# Fitting an antibody to a clostridial UPF0122 protein

The surface this antibody covered on DBX62_10290, a UPF0122 protein from Clostridia, was mostly helical and rich in acidic side chains. It also took in the N-terminus, with its mixed charges, and a patch of leucine, methionine and isoleucine.

Target sequence: MDKRLRLGLLLDWYGALLTDRQRATLEQSLNEDCSLAEIAEREGVSRQAVRDAILRGEDQLEQYEAKLGFLARDMALIASINEMRKNSADEDMQKGLDALIERIEGNNGI

Starting antibody Fv: VH: EVQLVQSGAEVKKPGASVKVSCKASGYTFTDIDVHWVRQAPGQGLEWMGRIDPEDGDTNYAQKFQGRVTMTRDTSISTAYMELSRLRSDDTAVYYCARSTGAYWGQGTLVTVSS VL: QSVLTQPPSVSEAPRQRVTISCSGSSSLIRGSRMHWYQQLPGKAPKLLIYYKRNHRAGVSDRFSGSKSGTSASLAISGLQSEDEADYYCAALRIYLFPWVFGGGTKLTVL

Backbone model:
């Protein structure tokens, strides 16, 4: 999995456990795809301070995932659903399995 | 400063191949997927595929399966898209973009004419 | 195949408000991160709105996004002549790879 996509998904799951400032900084980096300079200008801090905050926030998201495993569980469920879908020729079954994937994707921290 | 810089415009004959390059800078190239999107004159954006620069894993749009090959060279932070057996309807601007969708290359015009 | 449908064109007078719609299947809209792009003639697409309603850095507050059910919308208030462009909605699937683009909407400022 794309490393920045992974961290963006972790932010969707665990962003509410961060401080408002930490969440805002990570949102700009991971989802808005801002450069360090853009974030630093917005927040009125140095680029190094932004980099340090991002690294600390990313580590904290990984620590939450290590304990709670919500993303890993979703990924495992989707992998199993895709395997079942691959082994079925029944179009109604395939539609049901697609709906399960949609439900999992729609519940990803939003 | 994140940048994606593409190779220059190309003119090709039907049946030839084209290989467009996309050089990345300002970030860790292997951390983020590169996507390829094309746009025919006066038309919309069309997703062609993506590559994971770390291991070279690819997924292609079904329309291009068998004609497109996406590769990368991690030593120079460069992704490549090669389209073979060109037809006149492959005339388009070809873009690279990284996976979050905020940073795009400047585009490469490929013209296919006899 | 997944499809996002946009009106081919919209027009409105300066200083007015315009809304551009983007519709698709519930599975596509619910299962995707919805983005909006502005494309000026001869330029690469510019990300305006990510994650349905969040602004990209440097994007005016005149642009706003929303998402519900089977649709997403881009609204532009206080129209200016420099807003004339093509506008694309995009569905970036989290667990499936195809990026899906709408057909584009040409905005004319009268």
């Amino acid at each position: 999995m794309d490393k920045r996509l992974r961290l963006g998904l972790l932010l969707d799951w665990y962003g509410a456990l961060l401080t408002d400032r930490q969440r805002a900084t990570l949102e700009q980096s991971l989802n808005e795809d801002c450069s360090l300079a853009e974030i630093a200008e917005r927040e009125g801090v140095s680029r190094q301070a932004v980099r340090d905050a991002i690294l600390r926030g990313e580590d904290q998201l990984e620590q939450y995932e290590a304990k709670l495993g919500f993303l890993a569980r979703d990924m495992a469920l989707i992998a199993s659903i895709n395997e079942m879908r691959k082994n079925s020729a029944d179009e109604d079954m395939q539609k049901g399995l697609d709906a399960l994937i949609e439900r999992i994707e729609g519940n990803n921290g939003i | 400063e994140v940048q994606l810089v593409q190779s220059g415009a190309e003119v090709k004959k039907p049946g030839a191949s084209v290989k467009v390059s996309c050089k990345a800078s300002g970030y860790t190239f292997t951390d983020i997927d590169v996507h390829w999107v094309r746009q025919a004159p006066g038309q919309g954006l069309e997703w062609m595929g993506r590559i994971d620069p770390e291991d070279g894993d690819t997924n292609y749009a079904q329309k291009f399966q068998g004609r497109v090959t996406m590769t990368r060279d991690t030593s120079i932070s460069t992704a490549y898209m090669e389209l073979s057996r060109l037809r006149s309807d492959d005339t388009a601007v070809y873009y690279c973009a990284r996976s979050t969708g905020a940073y795009w290359g400047q585009g490469t015009l490929v013209t296919v004419s006899s | 195949q997944s499809v996002l449908t946009q009106p081919p064109s919209v027009s409105e007078a300066p200083r007015q408000r315009v809304t551009i719609s983007c519709s698709g299947s519930s599975s596509l809209i619910r299962g995707s991160r919805m983005h909006w792009y502005q494309q000026l003639p001869g330029k690469a697409p510019k990300l305006l709105i990510y994650y349905k309603r969040n602004h990209r850095a440097g994007v005016s507050d005149r642009f706003s996004g929303s998402k519900s059910g089977t649709s997403a919308s881009l609204a532009i208030s206080g129209l200016q002549s420099e807003d004339e462009a093509d506008y694309y909605c995009a569905a970036l699937r989290i667990y499936l790879f195809p990026w899906v683009f709408g057909g584009g909407t040409k905005l004319t400022v009268l």

All structures and outcomes here were computed, and none was tested in the laboratory. HC and LC mark the binder's heavy and light chains, numbered sequentially; residues without a chain label belong to the target. Each mutant was built on the best design so far, the incumbent, and compared with it.

## The hydrophobic patch and the acidic stretch

The first mutant, HC I32L/LC Y50F, came out behind in the prediction. HC Ile32 had rested against Arg4, while the framework residue LC Tyr50 had lain along Glu27, Asn31 and Glu32 and hydrogen-bonded to Glu27. Phenylalanine lacks the hydroxyl for that bond, but the mutant could not be placed reliably on the target, so the cause remained open.

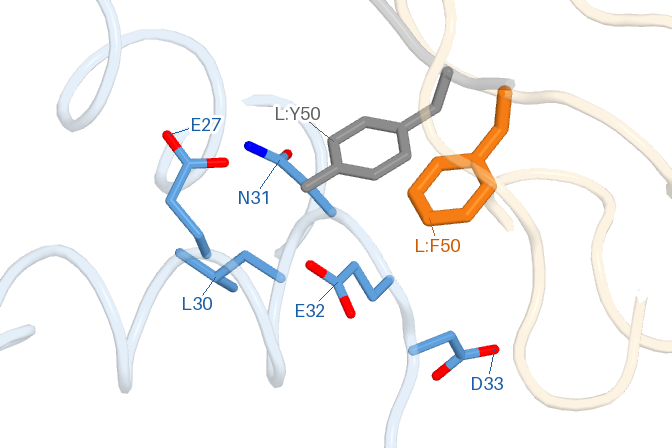
LC Y50F near target Glu27, Asn31 and Glu32, with the old side chain in gray, the new one in orange and target residues in blue. In every panel, a dashed line is a polar contact in that particular model; the text follows the consensus of the predictions, so the two can differ.

LC Y95F, in CDR-L3, was predicted to be beneficial and became the incumbent. The ring kept its contacts with Leu9, Met75, Ile78 and Glu105 and also reached Met1, while its backbone gained a hydrogen bond to Glu105. These largely nonpolar surroundings probably suited a ring with no hydroxyl to bury.

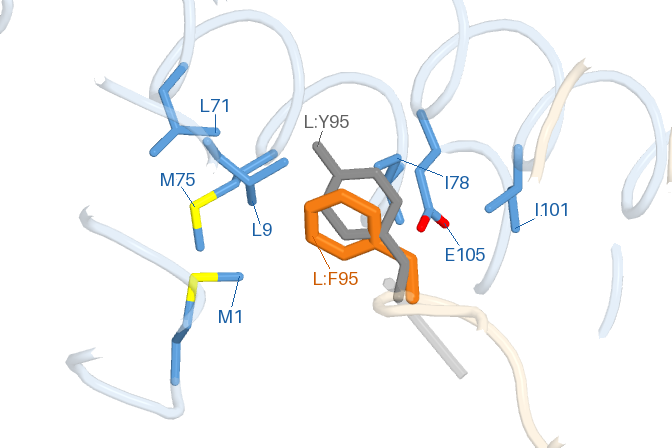
LC Y95F among target Met1, Leu9, Met75, Ile78 and Glu105.

HC I32E/LC A57F was predicted to weaken binding sharply. HC Glu32 still touched Arg4 but brought a negative charge close to Asp2. In CDR-L2, LC Phe57 met Glu38 but lacked the backbone hydrogen bond that alanine had made to Glu32. Either replacement, or both, could have been responsible.

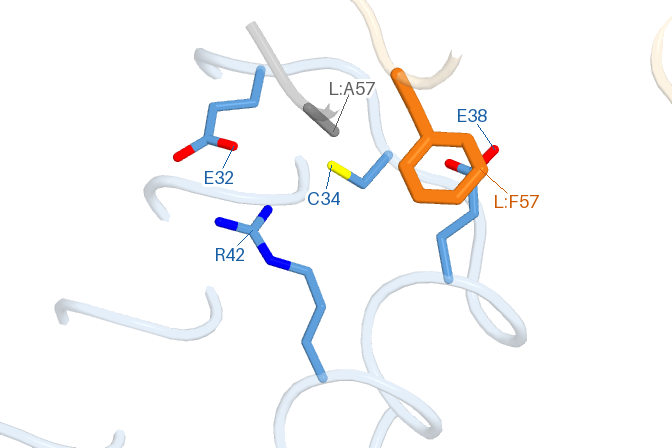
LC A57F beside target Glu32, Cys34, Glu38 and Arg42.

LC A57Y came out ahead in the prediction and was carried forward. Tyrosine preserved the backbone bond to Glu32, lay against Glu38 and Arg42, and hydrogen-bonded to Glu41. A ring with a polar tip seemed well matched to this charged surface, although the phenylalanine mutant, with its second replacement, offered no clean test of the hydroxyl.

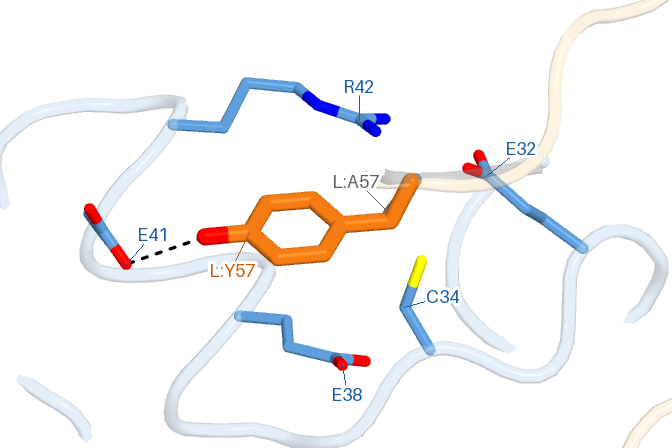
LC A57Y beside target Glu32, Glu38, Glu41 and Arg42.

## Around the two ends of the target

In CDR-H3, HC T100R was predicted to be deleterious. Threonine had touched Arg4 and hydrogen-bonded to Asp33. Arginine bonded instead to Asn31 and the backbones of Arg4 and Leu30, and elsewhere LC Phe95 lost its backbone bond to Glu105. The new bonds apparently did not repay the loss of threonine's compact fit.

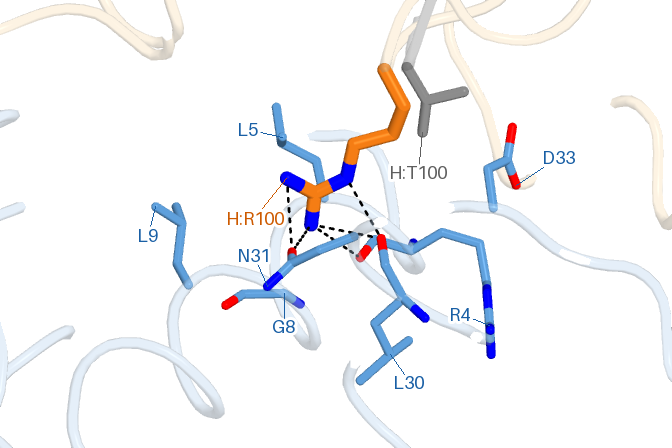
HC T100R among target Arg4, Leu5, Leu30, Asn31 and Asp33.

The prediction put HC D31Y/LC R56A far behind the incumbent. HC Tyr31 kept a backbone hydrogen bond with Lys3 but gave up aspartate's salt bridge to it. LC Ala56 made no lasting contact, whereas arginine had bonded to the backbones of Glu32 and Asp33. Both replacements removed polar interactions, and this mutant could not separate their costs.

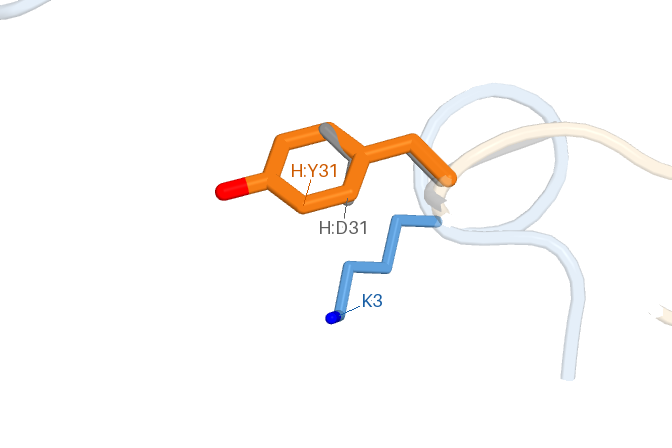
HC D31Y next to target Lys3.

LC I94Y was predicted to weaken binding. Like isoleucine, tyrosine touched Leu5 and Leu9 and made a backbone bond to Glu105, but it no longer nestled against that glutamate. HC Thr100 also lost contact with Arg4, and LC Arg56 its bond to Asp33. The larger ring may have fitted less comfortably than a branched aliphatic side chain.

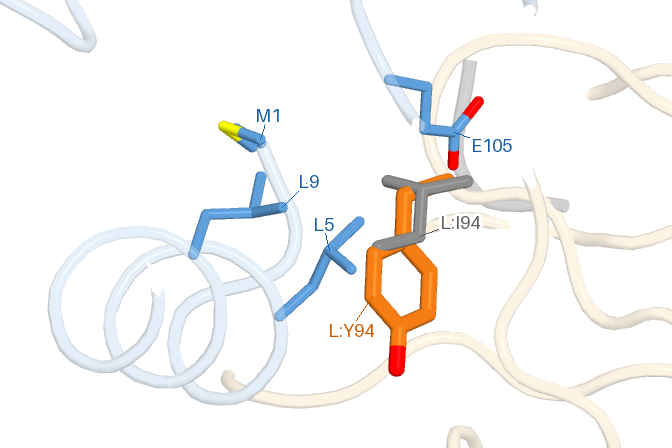
LC I94Y near target Met1, Leu5, Leu9 and Glu105.

With LC R30G, in CDR-L1, binding was predicted to strengthen, and this mutant took over as the incumbent. Arginine had hydrogen-bonded to Asn107, while glycine only grazed Gly106. Nearby, however, LC Leu28 settled against Glu102 and formed a backbone hydrogen bond to it. Glycine may have let the loop lie more favorably along the helix.

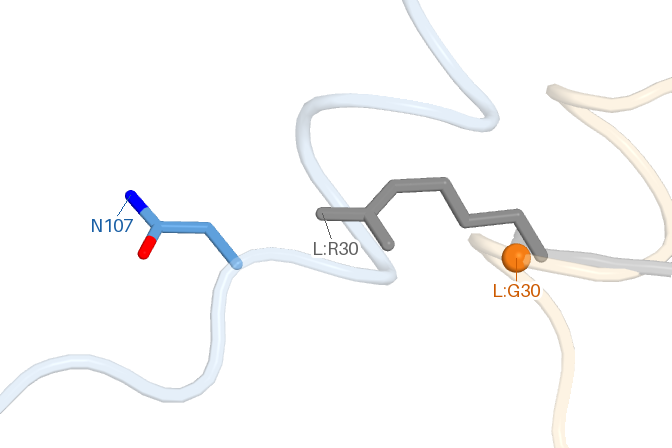
LC R30G near target Asn107.

HC S99N was predicted to be strongly deleterious. Asparagine retained serine's hydrogen bond to Asp2 but lost the contact with Leu5, and the neighboring HC Thr100 let go of both Arg4 and Asp33. Even this modest increase in size seemed enough to disturb CDR-H3.

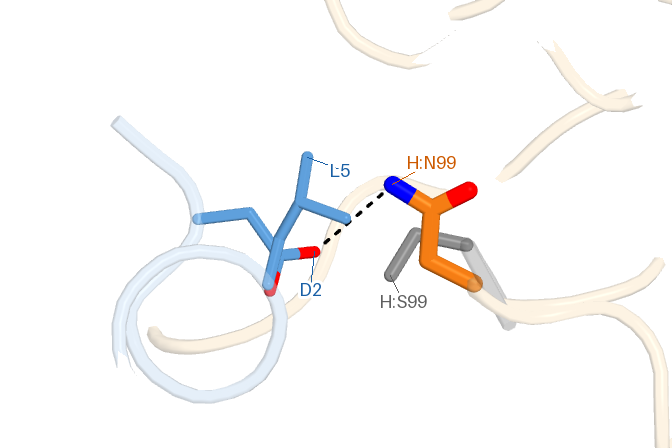
HC S99N beside target Asp2 and Leu5.

HC I32T was predicted to be roughly neutral, so the incumbent stayed. Threonine maintained the contact with Arg4 and added Asp2. Elsewhere HC Glu54 gained a salt bridge to Lys3, while HC Thr100 parted from Arg4. Being uncharged and branched like isoleucine probably made threonine an acceptable substitute.

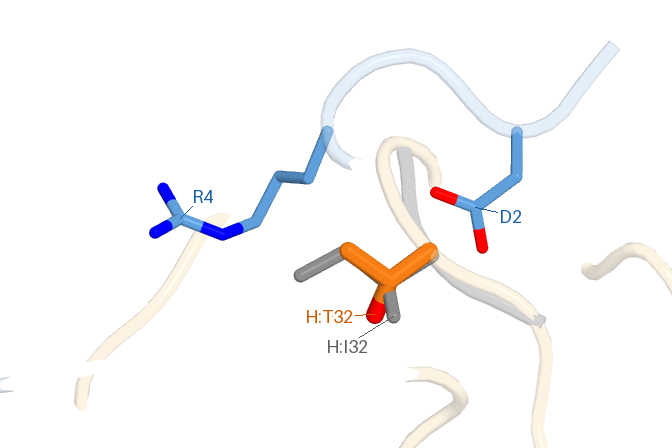
HC I32T beside target Asp2 and Arg4.

HC D52Y/LC H55R came out ahead in the prediction, and both replacements were kept. In CDR-H2, HC Asp52 had scarcely reached Met1, whereas tyrosine covered Met1 and Asp2 and hydrogen-bonded to the Met1 backbone. LC Arg55, like histidine before it, only brushed Glu32, though its positive charge may have suited the acidic surroundings. The tyrosine made the more visible change, but neither replacement was tested alone.

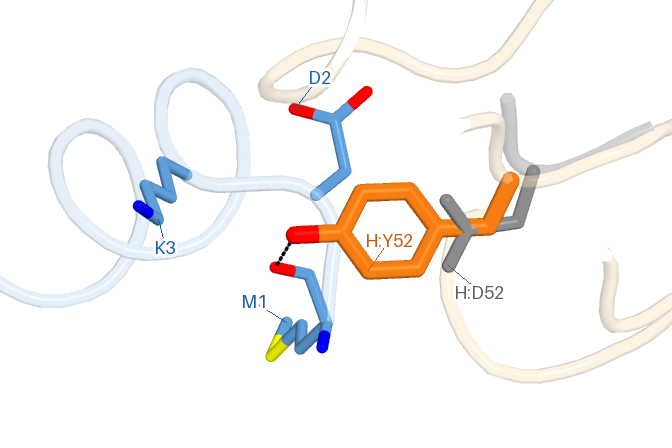
HC D52Y near target Met1, Asp2 and Lys3.

## The acidic helices under the light chain

LC R93P/LC L96Y was predicted to weaken binding greatly. LC Arg93 had formed a salt bridge with Glu102, and proline found no stable contact in its place. LC Leu96 had lain against Asp98, Ile101 and Glu102, whereas tyrosine met Leu5 instead. Both positions thus lost their hold on the C-terminal helix, and proline may also have constrained the loop.

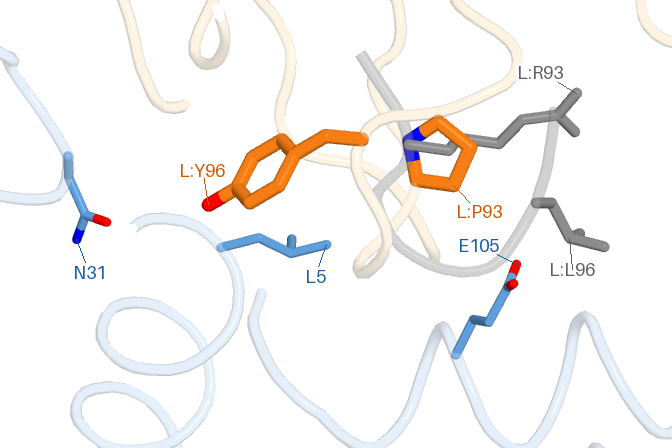
LC R93P/LC L96Y with target Leu5, Asn31 and Glu105, the old binder superimposed on the new pose.

The single replacement LC L96S fell far behind in the prediction. Serine sustained none of leucine's contacts, and CDR-L1 loosened too: LC Ser27 left Ala99, and LC Leu28 lost its backbone bond to Glu102. Leucine's nonpolar bulk probably helped seat both loops against this helix.

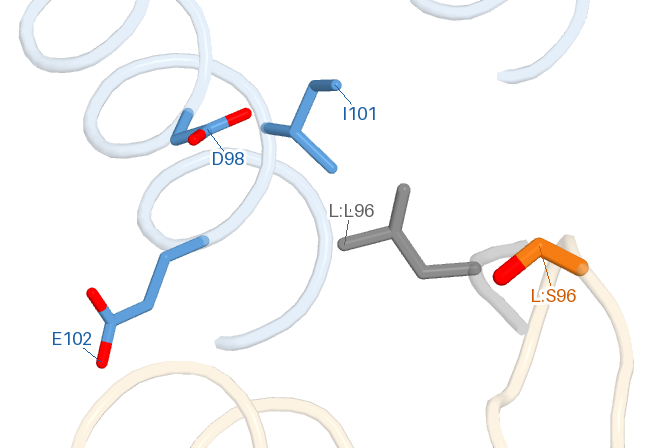
LC L96S opposite target Asp98, Ile101 and Glu102.

For LC R33Y/LC Y57A, the predicted effect was strongly deleterious. LC Arg33 had made salt bridges with Asp12 and Glu105; tyrosine offered a hydrogen bond to Asp12 and contacts with Leu9 and Ile110. LC Ala57 lost the bonds to Glu32 and Glu41 and only skimmed the surface. The binder also shifted on the target, and the cost could not be assigned to either replacement alone.

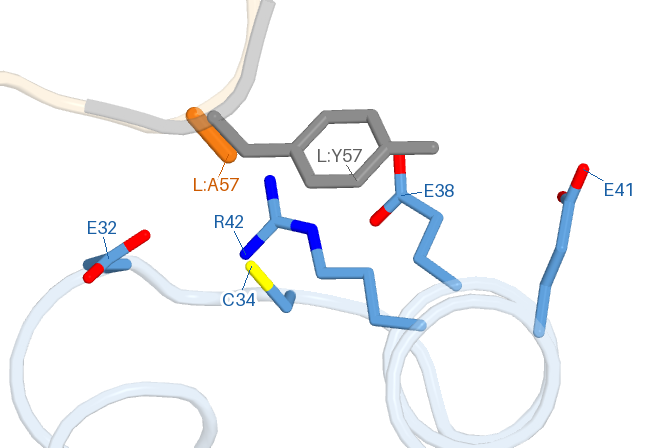
LC Y57A beside target Glu32, Cys34, Glu38, Glu41 and Arg42.

On its own, LC R56A was predicted to weaken binding substantially. Arginine's hydrogen bonds to the backbones of Glu32 and Asp33 gave way to a faint contact with Glu32, and LC Tyr50 came away from Glu27. Arginine's reach and its ability to donate hydrogen bonds likely anchored this region. This replacement could have accounted for the result of HC D31Y/LC R56A, leaving the effect of HC D31Y unknown.

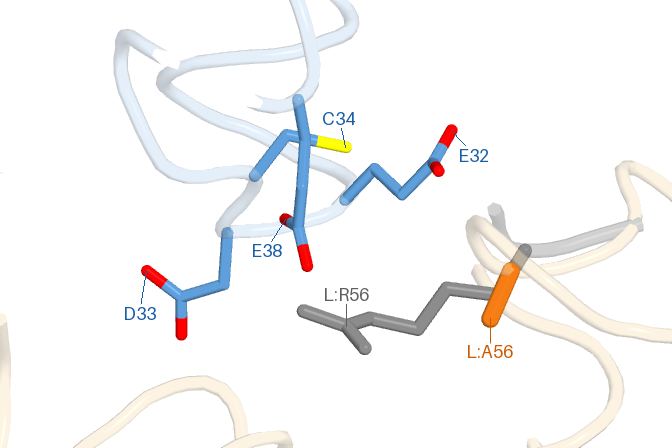
LC R56A near target Glu32, Asp33, Cys34 and Glu38.

## The interface as a whole

The best design carried HC D52Y and LC R30G/H55R/A57Y/Y95F. It came out far ahead of the starting antibody in the prediction, with a confidently modelled interface.

Final antibody Fv: VH: EVQLVQSGAEVKKPGASVKVSCKASGYTFTDIDVHWVRQAPGQGLEWMGRIYPEDGDTNYAQKFQGRVTMTRDTSISTAYMELSRLRSDDTAVYYCARSTGAYWGQGTLVTVSS VL: QSVLTQPPSVSEAPRQRVTISCSGSSSLIGGSRMHWYQQLPGKAPKLLIYYKRNRRYGVSDRFSGSKSGTSASLAISGLQSEDEADYYCAALRIFLFPWVFGGGTKLTVL

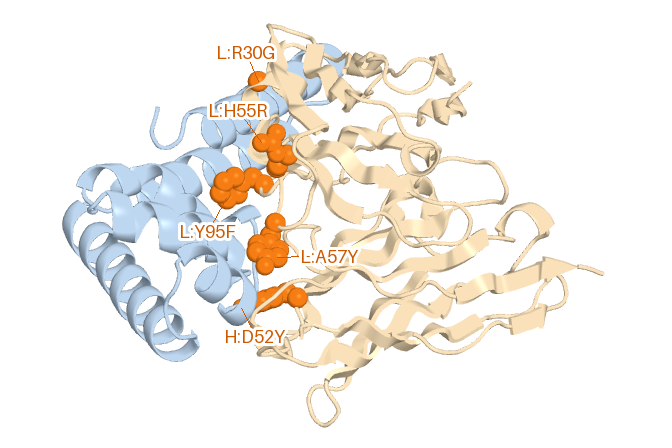
The whole final complex, with the target in pale blue, the binder in pale orange and side chains that differ from the start as orange spheres.

The predictions favored a binder that met the target's nonpolar residues with a hydrophobic CDR-L3: branched LC Ile94 against Leu5 and Leu9, LC Phe95 against Leu9, Met75 and Ile78, and LC Leu96 against Ile101. On the acidic stretch they favored long hydrogen-bond donors, with LC Arg56 reaching the backbones of Glu32 and Asp33 and LC Tyr57 reaching Glu41. Small residues did best at LC Gly30, HC Ser99 and HC Thr100, while HC position 32 accepted isoleucine or threonine. HC Tyr52 over Met1 and the salt bridges of LC Arg33 and LC Arg93 also belonged to the preferred interface, though their support came only from paired replacements.

The predictions argued against trimming LC Arg56 or LC Leu96, enlarging HC Ser99, HC Thr100 or LC Ile94, and, less certainly, placing another negative charge beside Asp2. Tyrosine was favored on the charged surface near Glu41, but in the hydrophobic patch the preferred ring was phenylalanine.